# Nanobody candidates against a Bacillales Fido domain-containing protein

Target, Fido domain-containing protein from Bacillales (possibly one domain of the full sequence): MYVALTREQIIGLHDELLNLYGGMPGEKEPGLIDSLVVKPFTTYFGEEQYPGLFLKAAVYLHGFAIAQYFNDGNKRTGVYCALVFLDLNGYELTASWEELYDVALMVANKQMGLDELAIWLESNSVERRENDNE

Starting nanobody, numbered sequentially along the chain: QVQLVESGGGLVQVGGSLRLSCVVSGSDLLLLRMGWYRQAPGKRREMVADILLEGFPRYAGSVKGRFTISRDNAKKTSYLQMNNVKPEDTGVYYCRLLAVRSYWGQGTQVTVSS

Co-folded model of the target and the binder:
């Protein structure tokens, strides 16, 4: 069972990004991000719509990249949501910030789809080791 | 160049208190998770506590209620307050930072004596 991001974590990330980079605070409409909070774990007739860790991580990034949940900072929030989601589930990216943000821009410009993004995330992540000798 | 510098380690009596600090320099990115791991002789390095942003702390079961993690983002510093220390708390304590990737400090020794 994967650890999901909470509403509070997503809002917290967005708030910190606005503190660093500026922009208009708040959701575009009250409660709008609730749909993204649940989206990676959505089921239909008992079947997960987004199976697997990296597809779920991709849903966070893709969702923010193609839609406007907050007034500002959506793409950046999506990138950091994916990073935090992977970290909470024991994975770390091997890619640079610039590479990850370029991928997010490709998603926003419809040059990379959800499944391609999931493959990219998996190819650029490693399982975190808790011991130096592992 | 990202650097993590731990301080505050040393010798402490059983039941006593110690505060560890970790200062981050050389990063312009959002500091997502700051935390502390420890390694006793002959054991695996284990998570002690971490905090995602300022509001989402996590603790190992063995330290819950005795240790408190906090951070000061203006100073790019995390703190581990260790209260009521026990002999099993002895080990090298490593600072960890998640920005885009993980970074680790060099470690600081904590020794609990009776």

Every structure and every better-or-worse call on this page is a computed prediction of interface quality; none has been tested in the laboratory.

1. The first candidate carries p.Phe56Gly + p.Ser102Glu, and its parent is the starting nanobody. In the parent, Phe56 in CDR2 lies against target Glu8 and Gln9 on a helix, while Ser102 in CDR3 hydrogen-bonds to target Glu92 on a strand. Put simply, p.Phe56Gly + p.Ser102Glu is predicted to make this binder stick to the target much less tightly, so the parent stays. Gly56 has no lasting contact, and neighbouring Leu53 loses its hold on target Gly12 and Leu13. Glu102 sits close to Glu92, where two negative charges probably repel, but the pair doesn't show which substitution costs more.

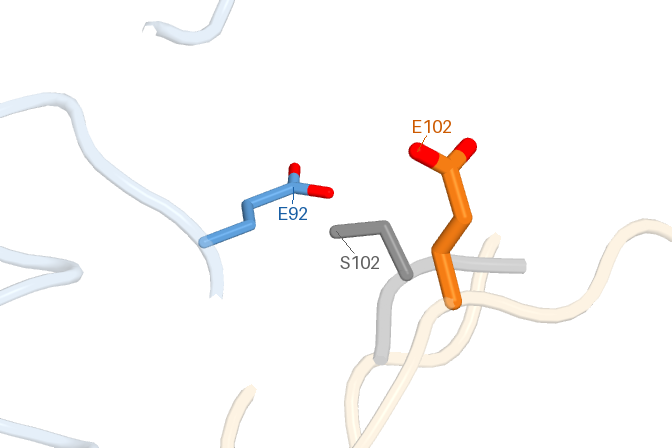
Close-up of p.Ser102Glu beside target Glu92, with the old side chain in gray, the new one in orange and the target in blue. In every panel, a dashed line is a polar contact in that particular model; a bond that most other predictions lack is treated as absent in the text.

2. The next candidate is p.Leu98Arg, in CDR3. Leu98 rests against target Asp87, at the end of a helix. The p.Leu98Arg variant is thought to leave this binder less able to bind the target, and the parent is kept. Arg98 does find partners: it forms salt bridges with target Asp87 and Glu92 and hydrogen-bonds to the backbone of target Tyr91. Meanwhile, Leu52 lets go of target Gln9 and Val84, and Leu53 of Gly12. A likely reading is that the new charge pairs don't make up for the weakened nonpolar contacts in CDR2.

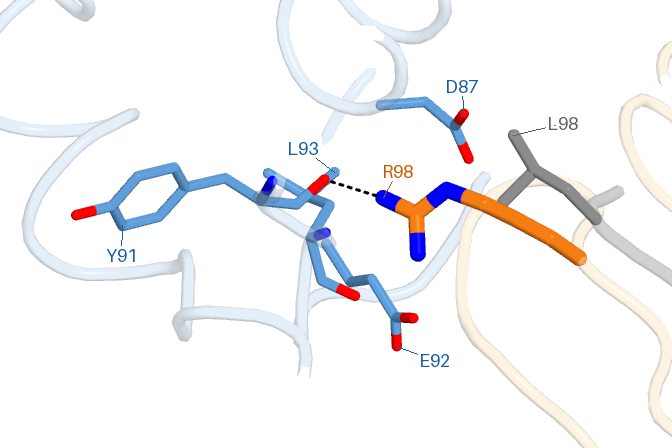
Close-up of p.Leu98Arg with target Asp87, Tyr91, Glu92 and Leu93.

3. This candidate joins p.Phe56His + p.Leu98Phe. As before, Phe56 covers target Glu8 and Gln9, and Leu98 touches target Asp87. Once the p.Phe56His + p.Leu98Phe variant is adopted, the binder is expected to bind the target more loosely, so it isn't carried forward. His56 makes no steady contact. Phe98 keeps Asp87 and adds Glu92, yet Leu52 and Leu53 lose part of their footing on the target helices. The smaller, more polar His56 may fill its site poorly, though the pairing leaves the blame unsettled.

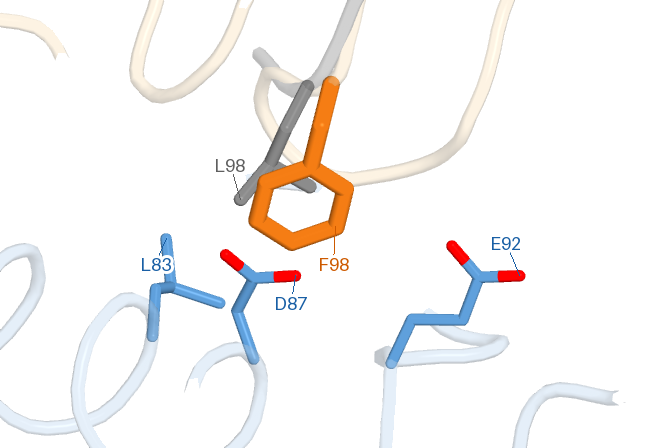
Close-up of p.Leu98Phe with target Leu83, Asp87 and Glu92.

4. Here the parent receives p.Phe56Tyr + p.Arg101Val. Phe56 has the contacts already described, and Arg101 in CDR3 only grazes target Leu93. Put simply, p.Phe56Tyr + p.Arg101Val is predicted to make this binder stick to the target less tightly, and the parent remains in place. Tyr56 loses the contacts with Glu8 and Gln9, although it differs from phenylalanine by a single hydroxyl. Val101 gains a contact with target Thr94. The added polarity at position 56 may be unwelcome, but the two substitutions can't be separated.

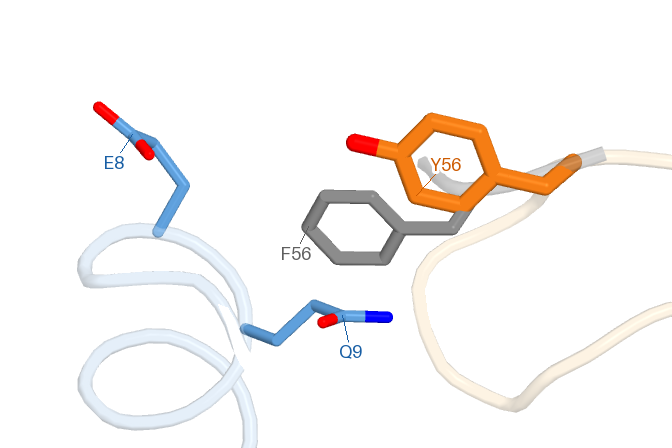
Close-up of p.Phe56Tyr with target Glu8 and Gln9.

5. The candidate is p.Arg96Lys, in CDR3. Arg96 forms salt bridges with target Asp87 and Glu92 and lies along target Arg128, a residue of like charge. The p.Arg96Lys variant is thought to leave this binder about as able to bind the target, and the parent is retained. Lys96 keeps the salt bridge with Glu92, loses the one with Asp87, and is still near Arg128. Keeping the positive charge probably preserves most of what this position offers.

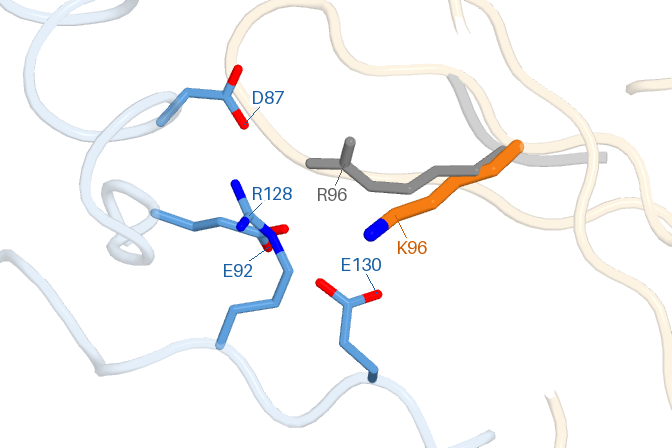
Close-up of p.Arg96Lys with target Asp87, Glu92, Arg128 and Glu130.

6. Next comes p.Ser102Thr, also in CDR3. Ser102 hydrogen-bonds to target Glu92. Once the p.Ser102Thr variant is adopted, the binder is expected to bind the target much as before, so the parent keeps its serine. Thr102 retains the hydrogen bond and also rests against Glu92. The likely reason is that both residues are small and carry a hydroxyl, so the chemistry hardly changes.

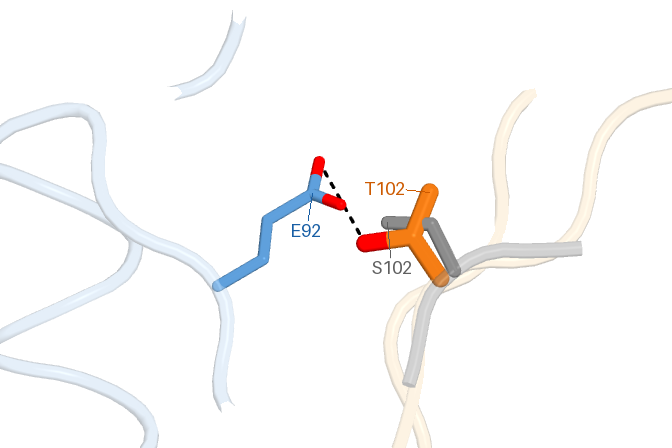
Close-up of p.Ser102Thr beside target Glu92.

7. The substitution here is p.Leu52Gln, in CDR2. Leu52 lies against target Gln9 and Val84, which sit on two different helices. Put simply, p.Leu52Gln is predicted to make this binder stick to the target less tightly, and the parent stands. Gln52 hydrogen-bonds to Gln9 but gives up Val84. Around it, Leu53 loses target Gly12 and Leu13, and Phe56 loses Glu8. A polar side chain is probably a poor replacement for leucine beside the nonpolar Val84.

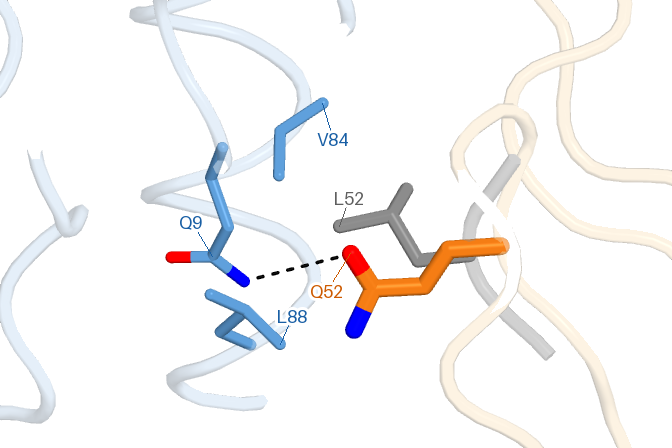
Close-up of p.Leu52Gln with target Gln9, Val84 and Leu88.

8. This candidate returns to position 96 with p.Arg96Ser. The parent's Arg96 has its salt bridges with target Asp87 and Glu92. The p.Arg96Ser variant is thought to leave this binder about as able to bind the target, and the parent is unchanged. Ser96 has no steady contact at all. Since Arg33 in the parent also pairs with Asp87, some of the charge pairing at position 96 may be redundant.

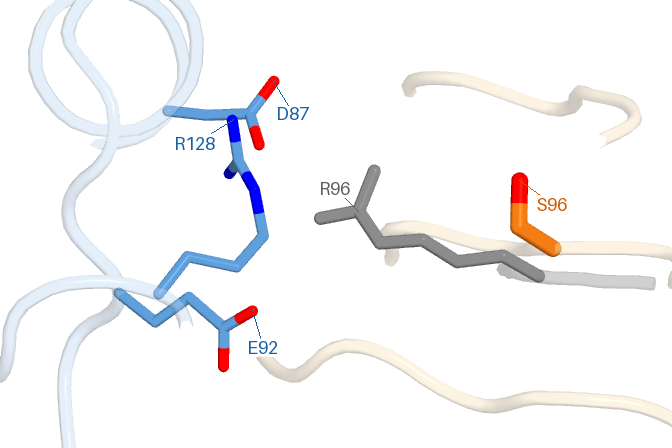
Close-up of p.Arg96Ser with target Asp87, Glu92 and Arg128.

9. The candidate combines p.Phe56Arg + p.Val100Tyr. Phe56 covers target Glu8 and Gln9, and Val100 in CDR3 rests against target Trp97. Once the p.Phe56Arg + p.Val100Tyr variant is adopted, the binder is expected to bind the target far more loosely, and it is set aside. Arg56 makes no lasting contact, even with acidic Glu8 nearby in the parent. Tyr100 keeps Trp97 and adds target Ser96, while Leu52 and Leu53 each lose a contact. Replacing a nonpolar ring with a charged chain at position 56 is a plausible cause, but not an isolated one.

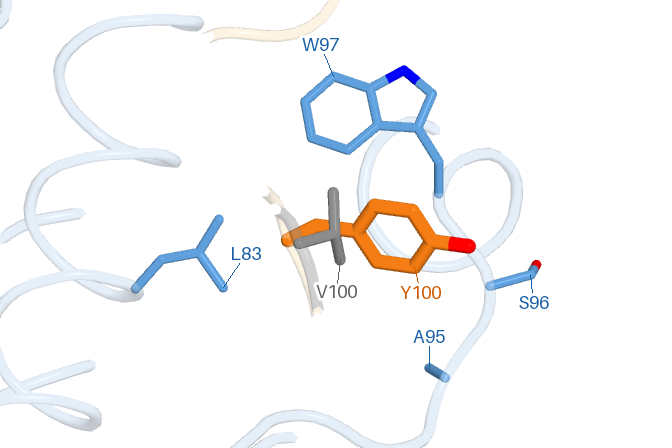
Close-up of p.Val100Tyr with target Leu83, Ala95, Ser96 and Trp97.

10. Two larger aromatics arrive together in p.Leu32Phe + p.Phe56Trp. Leu32 in CDR1 touches target Tyr80, Leu83 and Val84 along one helix, and Phe56 sits on Glu8 and Gln9. Put simply, p.Leu32Phe + p.Phe56Trp is predicted to make this binder stick to the target less tightly, so the parent holds. Phe32 keeps all its contacts and adds Asp87, and Trp56 keeps both of its own. However, Leu30 loses target Glu16, and the binder's Glu54 comes close to that same acidic residue. The extra bulk may disturb a fit that already works, though the contacts give no clear account.

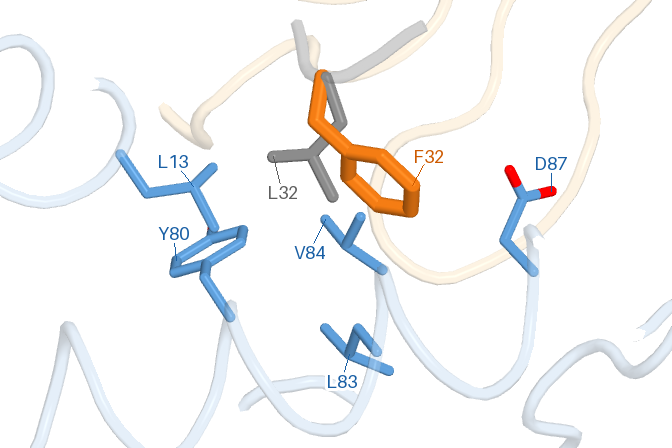
Close-up of p.Leu32Phe with target Leu13, Tyr80, Leu83, Val84 and Asp87.

11. The candidate is p.Leu29Gln + p.Gly55Ser. Leu29 in CDR1 rests against target Trp97, whereas Gly55 in CDR2 has no steady contact. The p.Leu29Gln + p.Gly55Ser variant is thought to leave this binder better able to bind the target, and it becomes the new parent. Neither Gln29 nor Ser55 makes a steady contact, so the contact picture doesn't explain the gain, and the pair can't say which substitution matters.

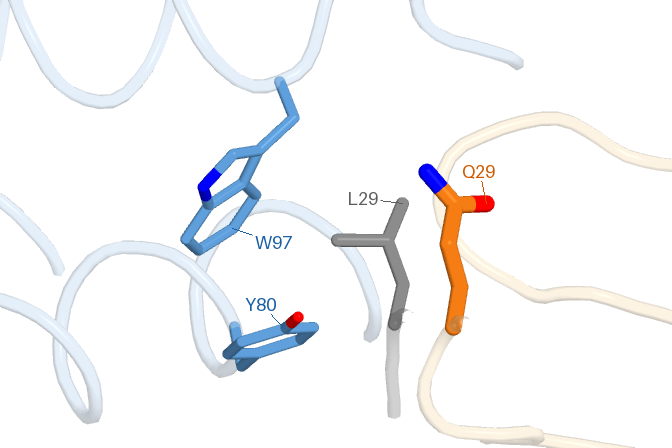
Close-up of p.Leu29Gln with target Tyr80 and Trp97.

12. From this new parent comes p.Arg33Ile, in CDR1. Arg33 forms a salt bridge with target Asp87 and lies against target Leu88. Once the p.Arg33Ile variant is adopted, the binder is expected to bind the target more tightly, and it takes over as the parent. Ile33 still touches Asp87, but without the charge pair. Arg96 also pairs with Asp87, which may make the loss of Arg33's salt bridge affordable.

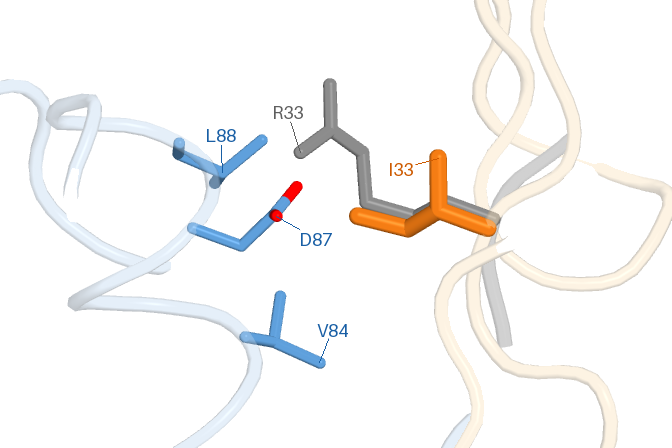
Close-up of p.Arg33Ile with target Val84, Asp87 and Leu88.

13. The candidate is p.Ala99Trp, in CDR3. Ala99 does no more than brush target Leu83. Put simply, p.Ala99Trp is predicted to make this binder stick to the target less tightly, and the parent is kept. Trp99 finds no steady contact. Elsewhere, Arg45 loses a backbone-to-backbone hydrogen bond with target Glu130, and the binder's Asp50 ends up near target Asp87, a like charge. The large ring probably demands room without repaying it in contact.

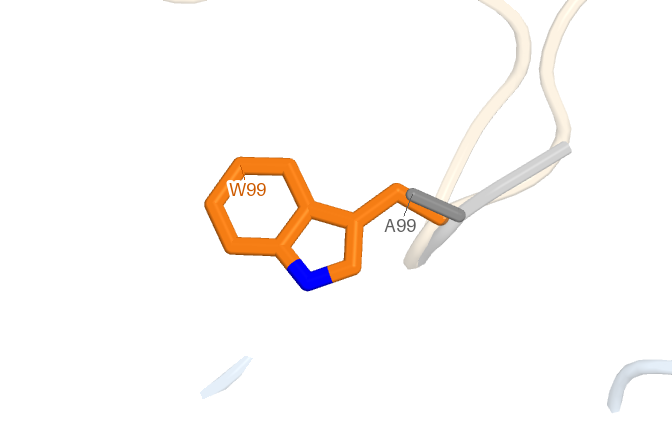
Close-up of p.Ala99Trp, with no target residue close enough to be drawn.

14. This candidate pairs p.Phe56Thr + p.Ser102Gln. Phe56 still covers target Glu8 and Gln9, and Ser102 hydrogen-bonds to target Glu92 and rests against it. The p.Phe56Thr + p.Ser102Gln variant is thought to leave this binder less able to bind the target, and the parent stays. Thr56 swaps its former contacts for a hydrogen bond to Glu8, while Gln102 holds Glu92 as serine did. Arg96 loses its salt bridge with Glu92. Loss of the broad nonpolar ring at position 56 is a reasonable suspect, not a proven one.

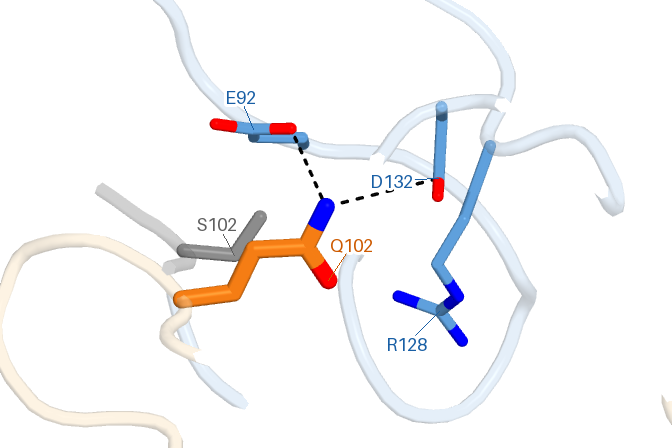
Close-up of p.Ser102Gln with target Glu92, Arg128 and Asp132.

15. The candidate is p.Leu30Pro + p.Leu98Phe. Leu30 in CDR1 touches target Glu16, Leu20 and Tyr80, and Leu98 rests against target Asp87. Once the p.Leu30Pro + p.Leu98Phe variant is adopted, the binder is expected to bind the target about as before, so the parent isn't replaced. Pro30 keeps Leu20 and Tyr80 but loses Glu16. Phe98 keeps Asp87 and adds Leu83, and Gln29 now hydrogen-bonds to Tyr80. All the side chains exchanged here are nonpolar, which may be why little changes.

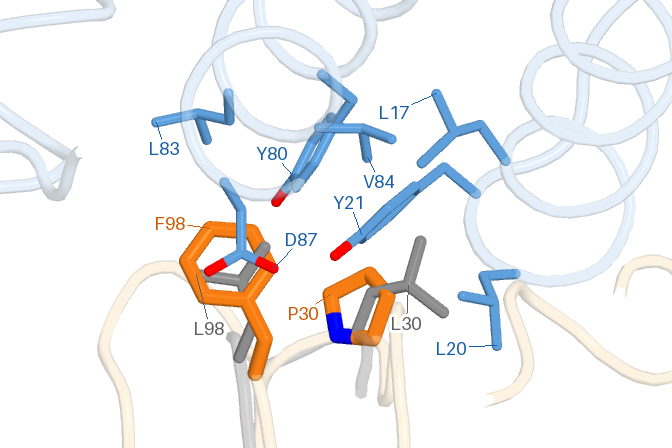
Close-up of p.Leu30Pro + p.Leu98Phe with target Leu17, Leu20, Tyr21, Tyr80, Leu83, Val84 and Asp87.

The best design is therefore the parent from paragraph 12, which carries p.Leu29Gln + p.Gly55Ser + p.Arg33Ile and is predicted to bind far better than the starting nanobody.

Final design: QVQLVESGGGLVQVGGSLRLSCVVSGSDQLLLIMGWYRQAPGKRREMVADILLESFPRYAGSVKGRFTISRDNAKKTSYLQMNNVKPEDTGVYYCRLLAVRSYWGQGTQVTVSS

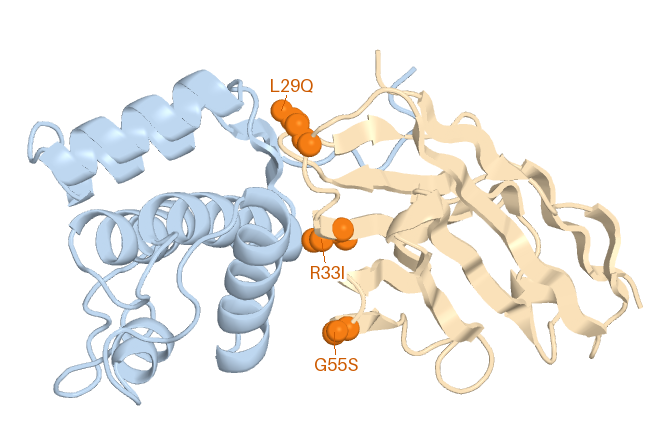
The whole final complex, with the target in pale blue, the binder in pale orange, and the side chains that differ from the start as orange spheres.

**What this target wants from a binder**

The predictions favor a nonpolar centre with polar contacts at its edge. Leu30, Leu32, Leu52 and Leu53 lie over the target's helices, around Gln9, Leu13, Tyr80 and Val84. Position 52 wants a nonpolar side chain, since glutamine alone weakens the predicted binding. Position 56 is best left as phenylalanine: glycine, histidine, tyrosine, arginine, tryptophan and threonine all came out worse, though always alongside a second substitution.

In CDR3, position 98 favors a nonpolar residue over arginine; phenylalanine's effect is unclear, since it was tried only in pairs. Position 102 suits a small hydroxyl residue facing Glu92, and a negative charge there looks risky. Position 96 is tolerant, as lysine and serine both perform about like arginine. Tryptophan at position 99 is best avoided.

In CDR1, isoleucine is preferred to arginine at position 33, even though a salt bridge is lost. Glutamine at position 29 and serine at position 55 help as a pair, for reasons the contacts don't reveal. The broader lesson is that a new hydrogen bond or salt bridge doesn't guarantee a better prediction, especially when the nonpolar contacts around it loosen.